Fitting a nanobody to a strand of a recombinase family protein

An isoleucine sits in an accessible strand of this target, a recombinase family protein from Gammaproteobacteria. Surrounded by charged neighbours, it offers a binder both a greasy side chain and a backbone free to make hydrogen bonds. The binder here was a nanobody, altered one residue at a time. All structures and shifts in binding were computed, with nothing measured in a lab.

The target sequence: MSAQIGYIRVSSVLQNTERQLLNVELDKIFEDKCSGKDTERPALKQLLEYAREGDVVHCHDISRMARNTEDLLRLVKDFNADGITLKFHKENFIFDGTNNPMQQLMLTMLGGIYQFERTMNWFN

The starting nanobody: QVQLVESGGGLVQAGGSLRLSCAASGSSEVLYSMGWYRQAPGKQREVVATSNIDGRTHYADSVKGRFTISRDNDKNTVDLQMNNLKPEDTADYYCRAIERLTEYEREIYWGQGTQVTVSS

Folding the sequences together gives this model.
């Protein structure tokens, strides 16, 4: 039994929030609101506690869920360790925790990008 | 637990009109969102129109100007007035509701569907 779970992050000010995941058949949605002061993601935390092995988590694009490359890598690791598939619809990226060569290449590339970003931050 | 019951489907000639209705029971609160989706044979289910609690509506491009969604928050009903129907509008029409469980969590409910057939 597999739940189809949506993660949506919206602005409370000016963004059109109703376009995310409209044609994806979901069972449940966790929604965070992005304000000028709020960097917390309480709905994402609740989603992580809710999801179970075999579930699929859908997000419109990477930027709606992950703050940066390190955060993305951590999220993928956490979801896949619990047997949860993570899908980003805009990028068409699927991370299901299998030994898929394309997924492994993508994770390796993201890891390299993260290390480069750390190096560049050191110069600043 | 929210239950959704659709009505109003049927057979109609091209150019005609139908009004679909969906009633939600099992919630004492106004639902966060109610709307209509459709699925034609061999195609994926797609959004037709939605109405959110804040009054915003969304329409698929293929139905703009012909379909009108309306909502009665007192009765927890959502209606879809379908005018100038075309054969391509033939599909099973499903009511979908979104219930706000918490500040962060929404539950999605689907009706069993009502068939609309548009003949030429």
């Amino acid at each position: 039994m597999s739940a189809q779970i949506g993660y949506i992050r919206v602005s409370s000010v000016l963004q059109n929030t109703e376009r995310q995941l409209l044609n994806v058949e979901l069972d449940k949605i966790f929604e965070d609101k992005c304000s000028g002061k709020d960097t917390e993601r309480p709905a994402l935390k609740q989603l992580l506690e809710y999801a179970r092995e075999g579930d699929v988590v859908h997000c419109h694009d990477i930027s709606r869920m992950a703050r940066n490359t390190e955060d993305l890598l951590r999220l993928v690791k956490d979801f896949n360790a619990d047997g949860i598939t993570l899908k980003f619809h805009k990028e068409n990226f699927i991370f299901d925790g299998t030994n898929n060569p394309m997924q492994q290449l993508m994770l390796t590339m993201l890891g390299g990008i993260y290390q480069f970003e750390r190096t560049m931050n050191w110069f600043n | 637990q929210v239950q959704l019951v659709e009505s109003g489907g049927g057979l109609v000639q091209a150019g005609g009109s139908l009004r679909l209705s969906c009633a939600a029971s099992g919630s004492s609160e106004v639902l966060y969102s109610m709307g209509w989706y459709r699925q034609a044979p061999g195609k994926q289910r797609e959004v037709v129109a939605t109405s959110n609690i804040d009054g915003r509506t969304h329409y698929a491009d293929s139905v703009k100007g012909r379909f009108t969604i309306s909502r009665d928050n007192d009765k927890n009903t959502v209606d879809l007035q379908m005018n100038n129907l075309k054969p391509e509008d033939t599909a099973d029409y499903y009511c979908r509701a979104i219930e706000r469980l918490t500040e962060y969590e929404r539950e999605i409910y689907w009706g069993q569907g009502t068939q609309v057939t548009v003949s030429s």

Numbering runs sequentially along each chain, without an antibody scheme, and that isoleucine is the target's I29. In the starting model, the nanobody's CDR3 loop ran alongside it, with Y104, R106 and I108 pairing backbone to backbone with the target's E31, I29 and D27. The intervening E105 and E107 formed salt bridges with the target's K28, while the framework met a target loop at L22, N23 and E25. Each mutant was compared with the best design so far, called the reference.

The first change was T102P in CDR3, and its predicted effect was much weaker binding. The threonine had only grazed the target's Q46, yet the proline mutant could not be placed reliably on the target. Proline restricts the backbone, so it may have distorted the loop.

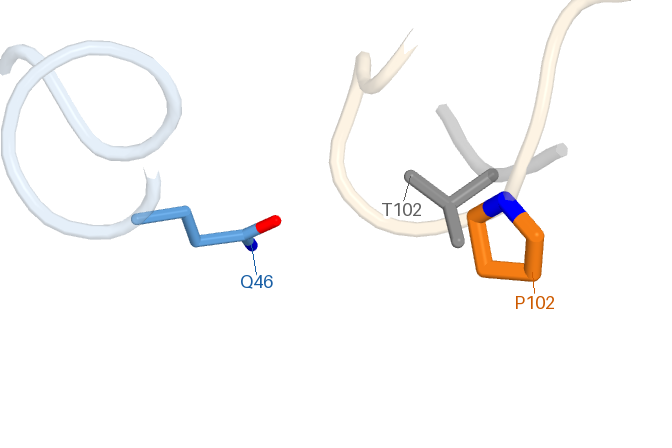
T102P laid onto the earlier design's pose near target Q46, with the old side chain gray, the new one orange and target residues blue. The close-ups each come from a single predicted structure, whose polar contacts are dashed; the discussion ignores those that don't recur across predictions.

Versus the reference, I108F was predicted to bind worse. Like the isoleucine, the phenylalanine lay against the target's L26, D27 and I29 and made the backbone bond to D27. Those contacts did not explain the loss, though the ring may have been too bulky.

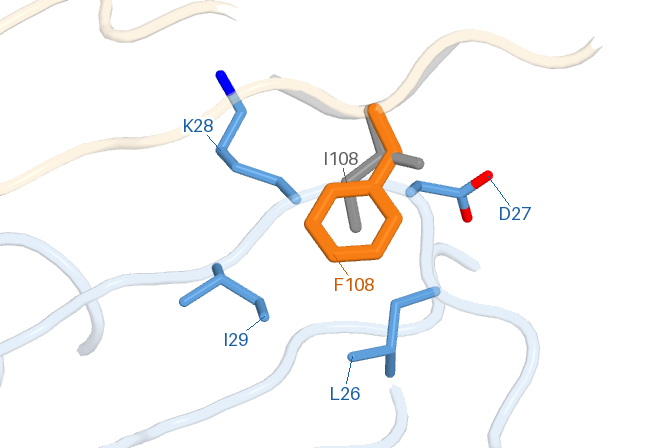
I108F beside target L26, D27, K28 and I29.

The Y104H mutant showed far poorer binding in the model. The tyrosine had paired with the backbone of target E31 while resting against P42, A43 and Q46 on a target helix. With histidine, no dependable binding arrangement emerged, suggesting that this design relied on the larger ring.

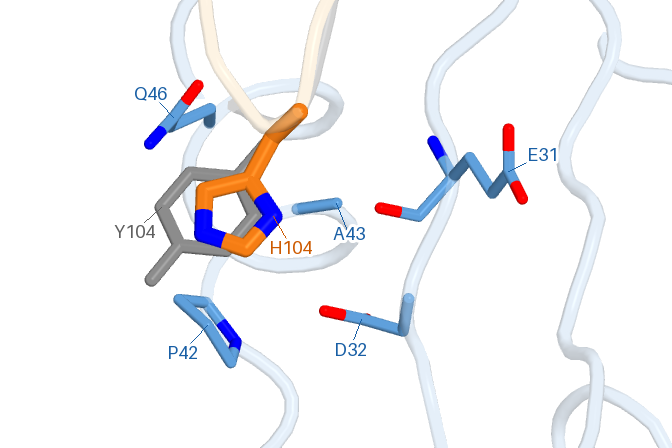
Y104H with target E31, D32, P42, A43 and Q46.

The predicted affinity conferred by I108V exceeded that of the reference. Valine kept the isoleucine's contacts and also touched the target's K28, while the nanobody's framework residue W110 gained a hydrogen bond to the backbone of target L26. Trimming the side chain by a carbon may have let this end of the loop settle closer. I108V was carried forward.

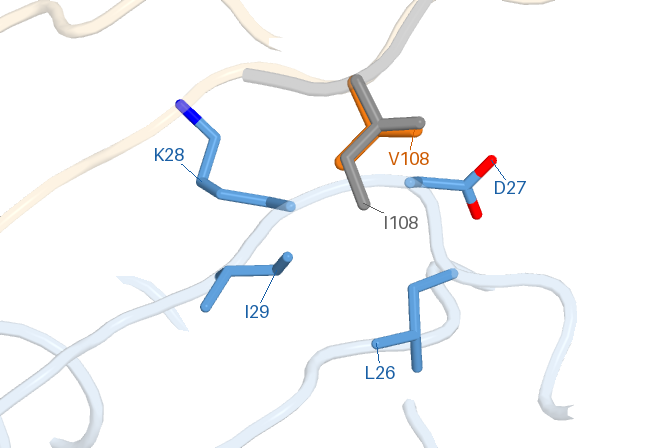
I108V beside target L26, D27, K28 and I29.

The expected effect of Y104D was that binding became much weaker. In place of the tyrosine lying against the target helix, the model offered no trustworthy complex. Aspartate has little surface to pack with, and its charge may have been unwelcome near the target's E31 and D32.

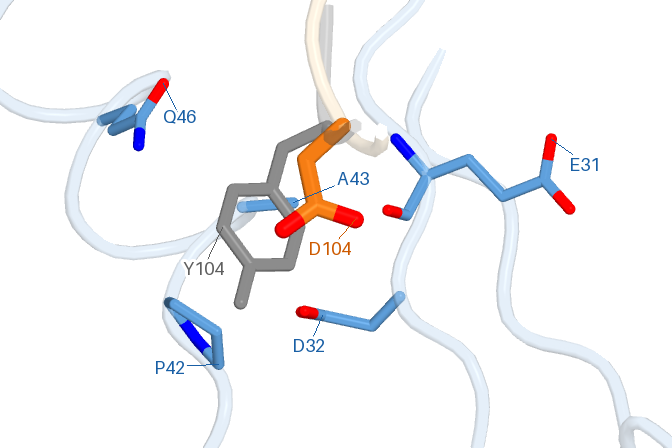
Y104D laid onto the earlier design's pose, with target E31, D32, P42, A43 and Q46.

Against the reference, S33E in CDR1 was computed to bind better. The serine had made no lasting contact with the target, whereas the longer, negatively charged glutamate reached the target's R19 and formed a salt bridge. That pairing plausibly explained the gain, and this mutant became the reference.

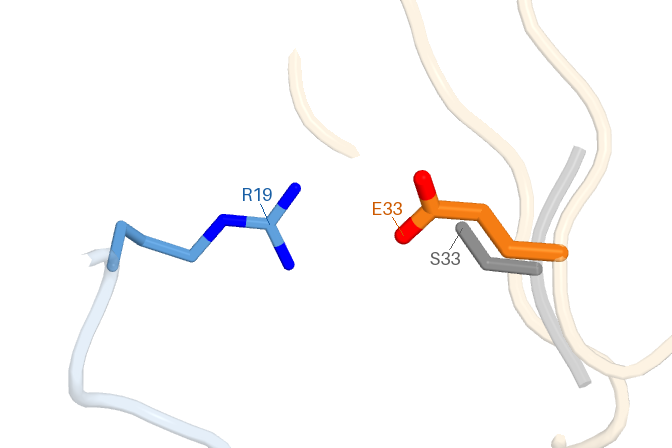
S33E and target R19.

The R106G mutant showed poorer predicted binding. Glycine preserved the backbone bond to the target's I29 but gave up the arginine's packing and salt bridge with target E31. The side chain apparently mattered here, and glycine's flexibility may have added to the cost.

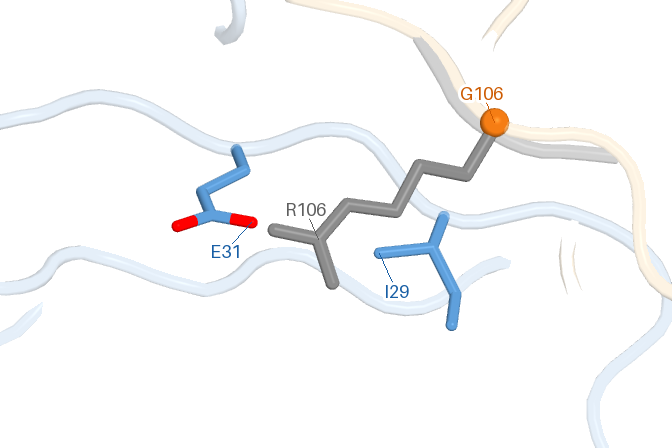
R106G beside target I29 and E31.

Y104H was then tried again, now alongside I108V and S33E, and its modelled affinity roughly equalled that of the reference. Histidine kept the backbone pairing with the target's E31, added another hydrogen bond to that backbone, and touched P42 and A43, though no longer Q46. Support elsewhere in the interface may have made the smaller ring tolerable this time. The reference kept its tyrosine.

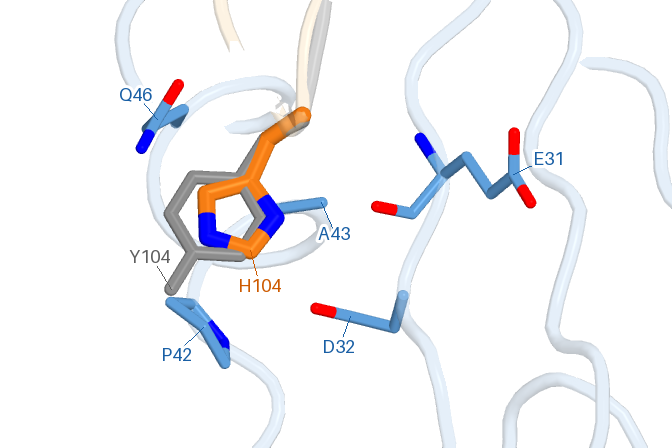
Y104H among target E31, D32, P42, A43 and Q46.

T102S was predicted to leave binding about where it was. The threonine's faint touch on the target's Q46 disappeared, and serine made no steady contact of its own. This suggested that the earlier trouble with proline came from loop shape more than from losing that touch. The threonine stayed.

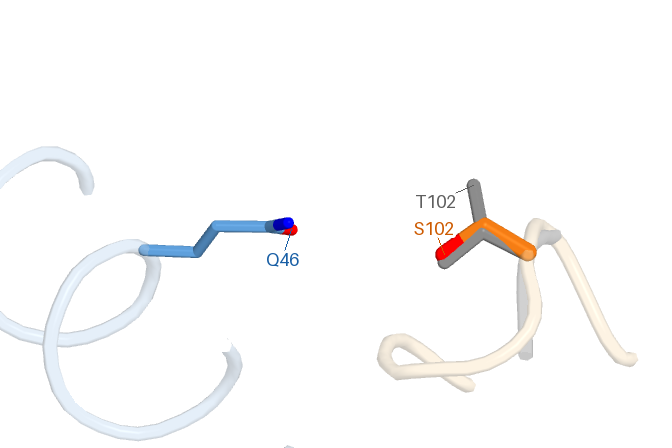
T102S near target Q46.

Compared with the reference, V108F bound worse in the model. Phenylalanine retained the valine's contacts with the target's L26, D27 and I29, but the nanobody's Y104 lost its packing against target Q46. A bulky residue at one end of the paired stretch may have shifted the other end.

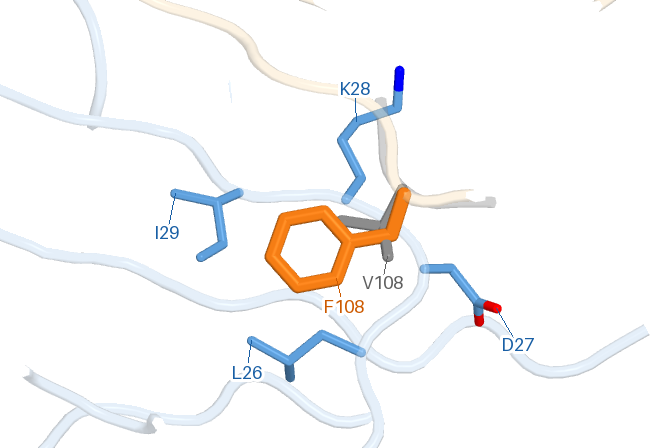
V108F beside target L26, D27, K28 and I29.

The R106Y mutant showed better predicted binding. Tyrosine kept the backbone bond to the target's I29 and the packing against E31, and it replaced the salt bridge to E31 with a hydrogen bond. It also lay against I29, and covering that hydrophobic residue probably outweighed the lost charge pair. R106Y joined the reference.

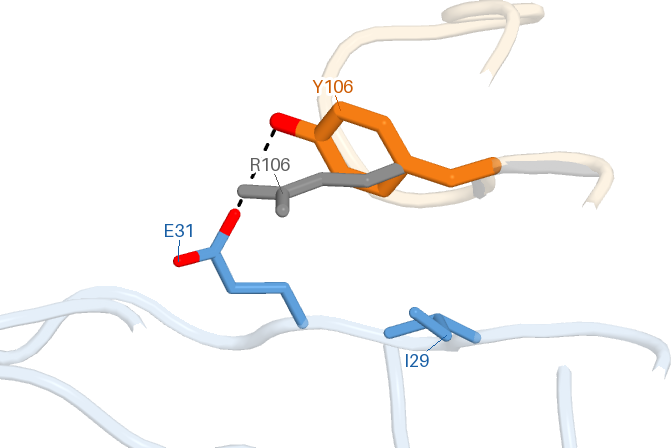
R106Y beside target I29 and E31.

The computed affinity with Y106F about matched that of the reference. Removing the hydroxyl cost the hydrogen bond to the target's E31, but the ring still covered I29 and E31. That pointed to the ring as the useful part of the tyrosine, which remained in the reference.

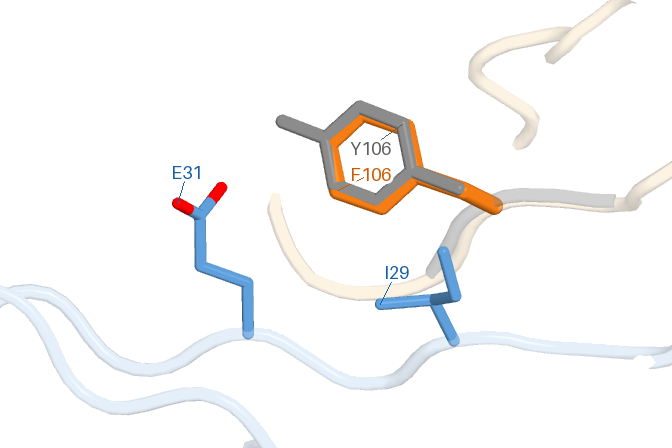
Y106F beside target I29 and E31.

The modelled effect of E105W was weaker binding. The glutamate had rested against the target's K28 and F30, forming a salt bridge with the lysine. Tryptophan kept the packing and reached the target's Y50, and the nanobody's E107 now leaned on K28 as well. The extra contact apparently did not repay the lost salt bridge.

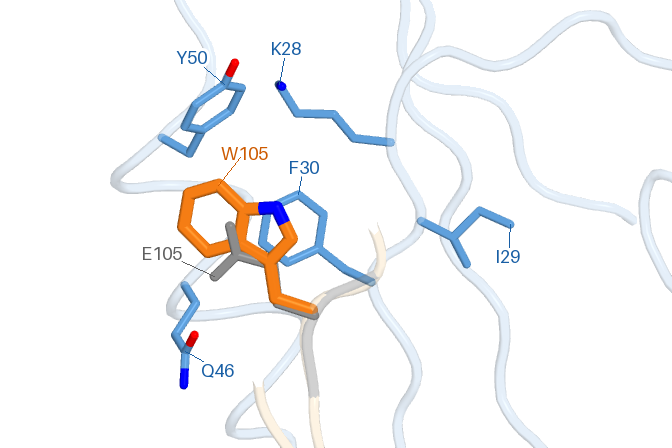
E105W with target K28, I29, F30, Q46 and Y50.

Versus the reference, Y106D was predicted to bind far worse. The tyrosine had covered the target's I29 and E31, whereas the aspartate mutant found no convincing position on the target. It both removed the ring and put a negative charge where E31 would probably repel it.

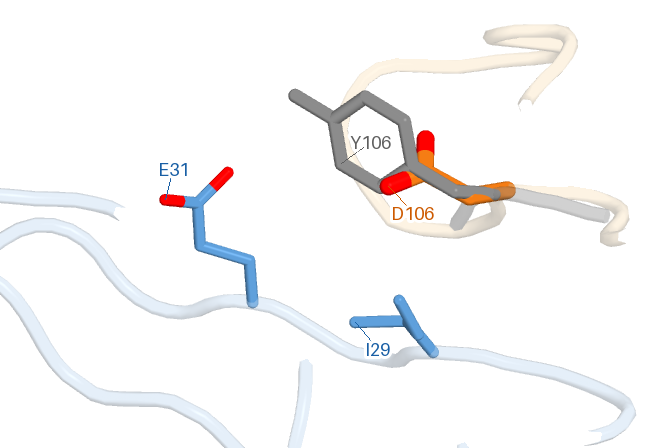
Y106D laid onto the earlier design's pose, with target I29 and E31.

The I98W mutant, altered near the start of CDR3, showed poorer computed binding. The isoleucine had only brushed the target's I29. Tryptophan packed against it, but the nanobody's W110 lost its hydrogen bond to the backbone of target L26, perhaps because the large ring pushed the base of the loop away.

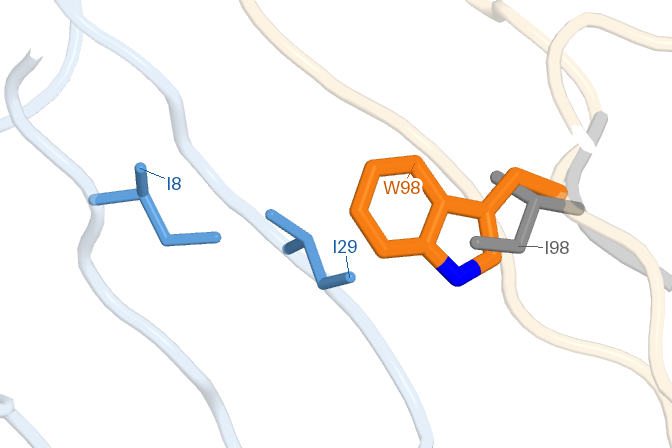
I98W near target I8 and I29.

The best design overall carried S33E, R106Y and I108V. It was predicted to bind far better than the starting nanobody, and its interface was modelled with confidence.

Its sequence: QVQLVESGGGLVQAGGSLRLSCAASGSSEVLYEMGWYRQAPGKQREVVATSNIDGRTHYADSVKGRFTISRDNDKNTVDLQMNNLKPEDTADYYCRAIERLTEYEYEVYWGQGTQVTVSS

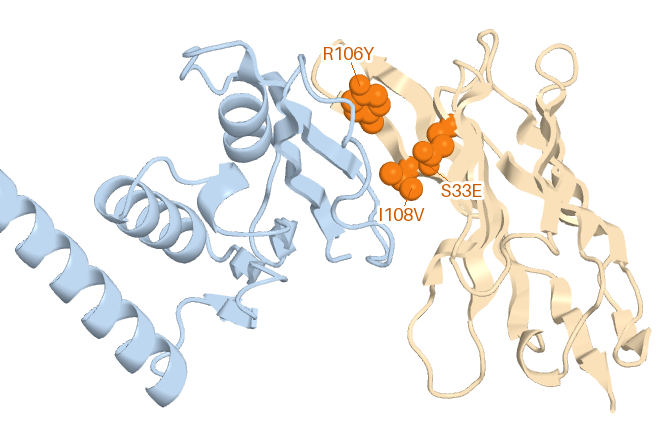
The whole final complex, with the target pale blue, the nanobody pale orange and the side chains changed by S33E, R106Y and I108V as orange spheres.

For this target, the predictions favor a CDR3 whose positions 104, 106 and 108 pair with the target backbone from E31 to D27. They favor an aromatic ring at binder position 106 to cover target I29, with tyrosine and phenylalanine about equal, and a compact valine at 108 over isoleucine or phenylalanine. At 104, tyrosine was the dependable partner for the target helix, while histidine was tolerated only in an already improved design.

Around that core, the favored binder keeps acidic E105 and E107 beside the target's K28, along with framework contacts to the target loop from L22 to L26. Glutamate is also preferred to serine at binder position 33, although its salt bridge to target R19 was not among the final model's contacts. The predictions argue against proline at binder position 102, aspartate at 104 or 106, glycine at 106, and bulky rings at 98, 105 or 108, even where a ring touches more of the target.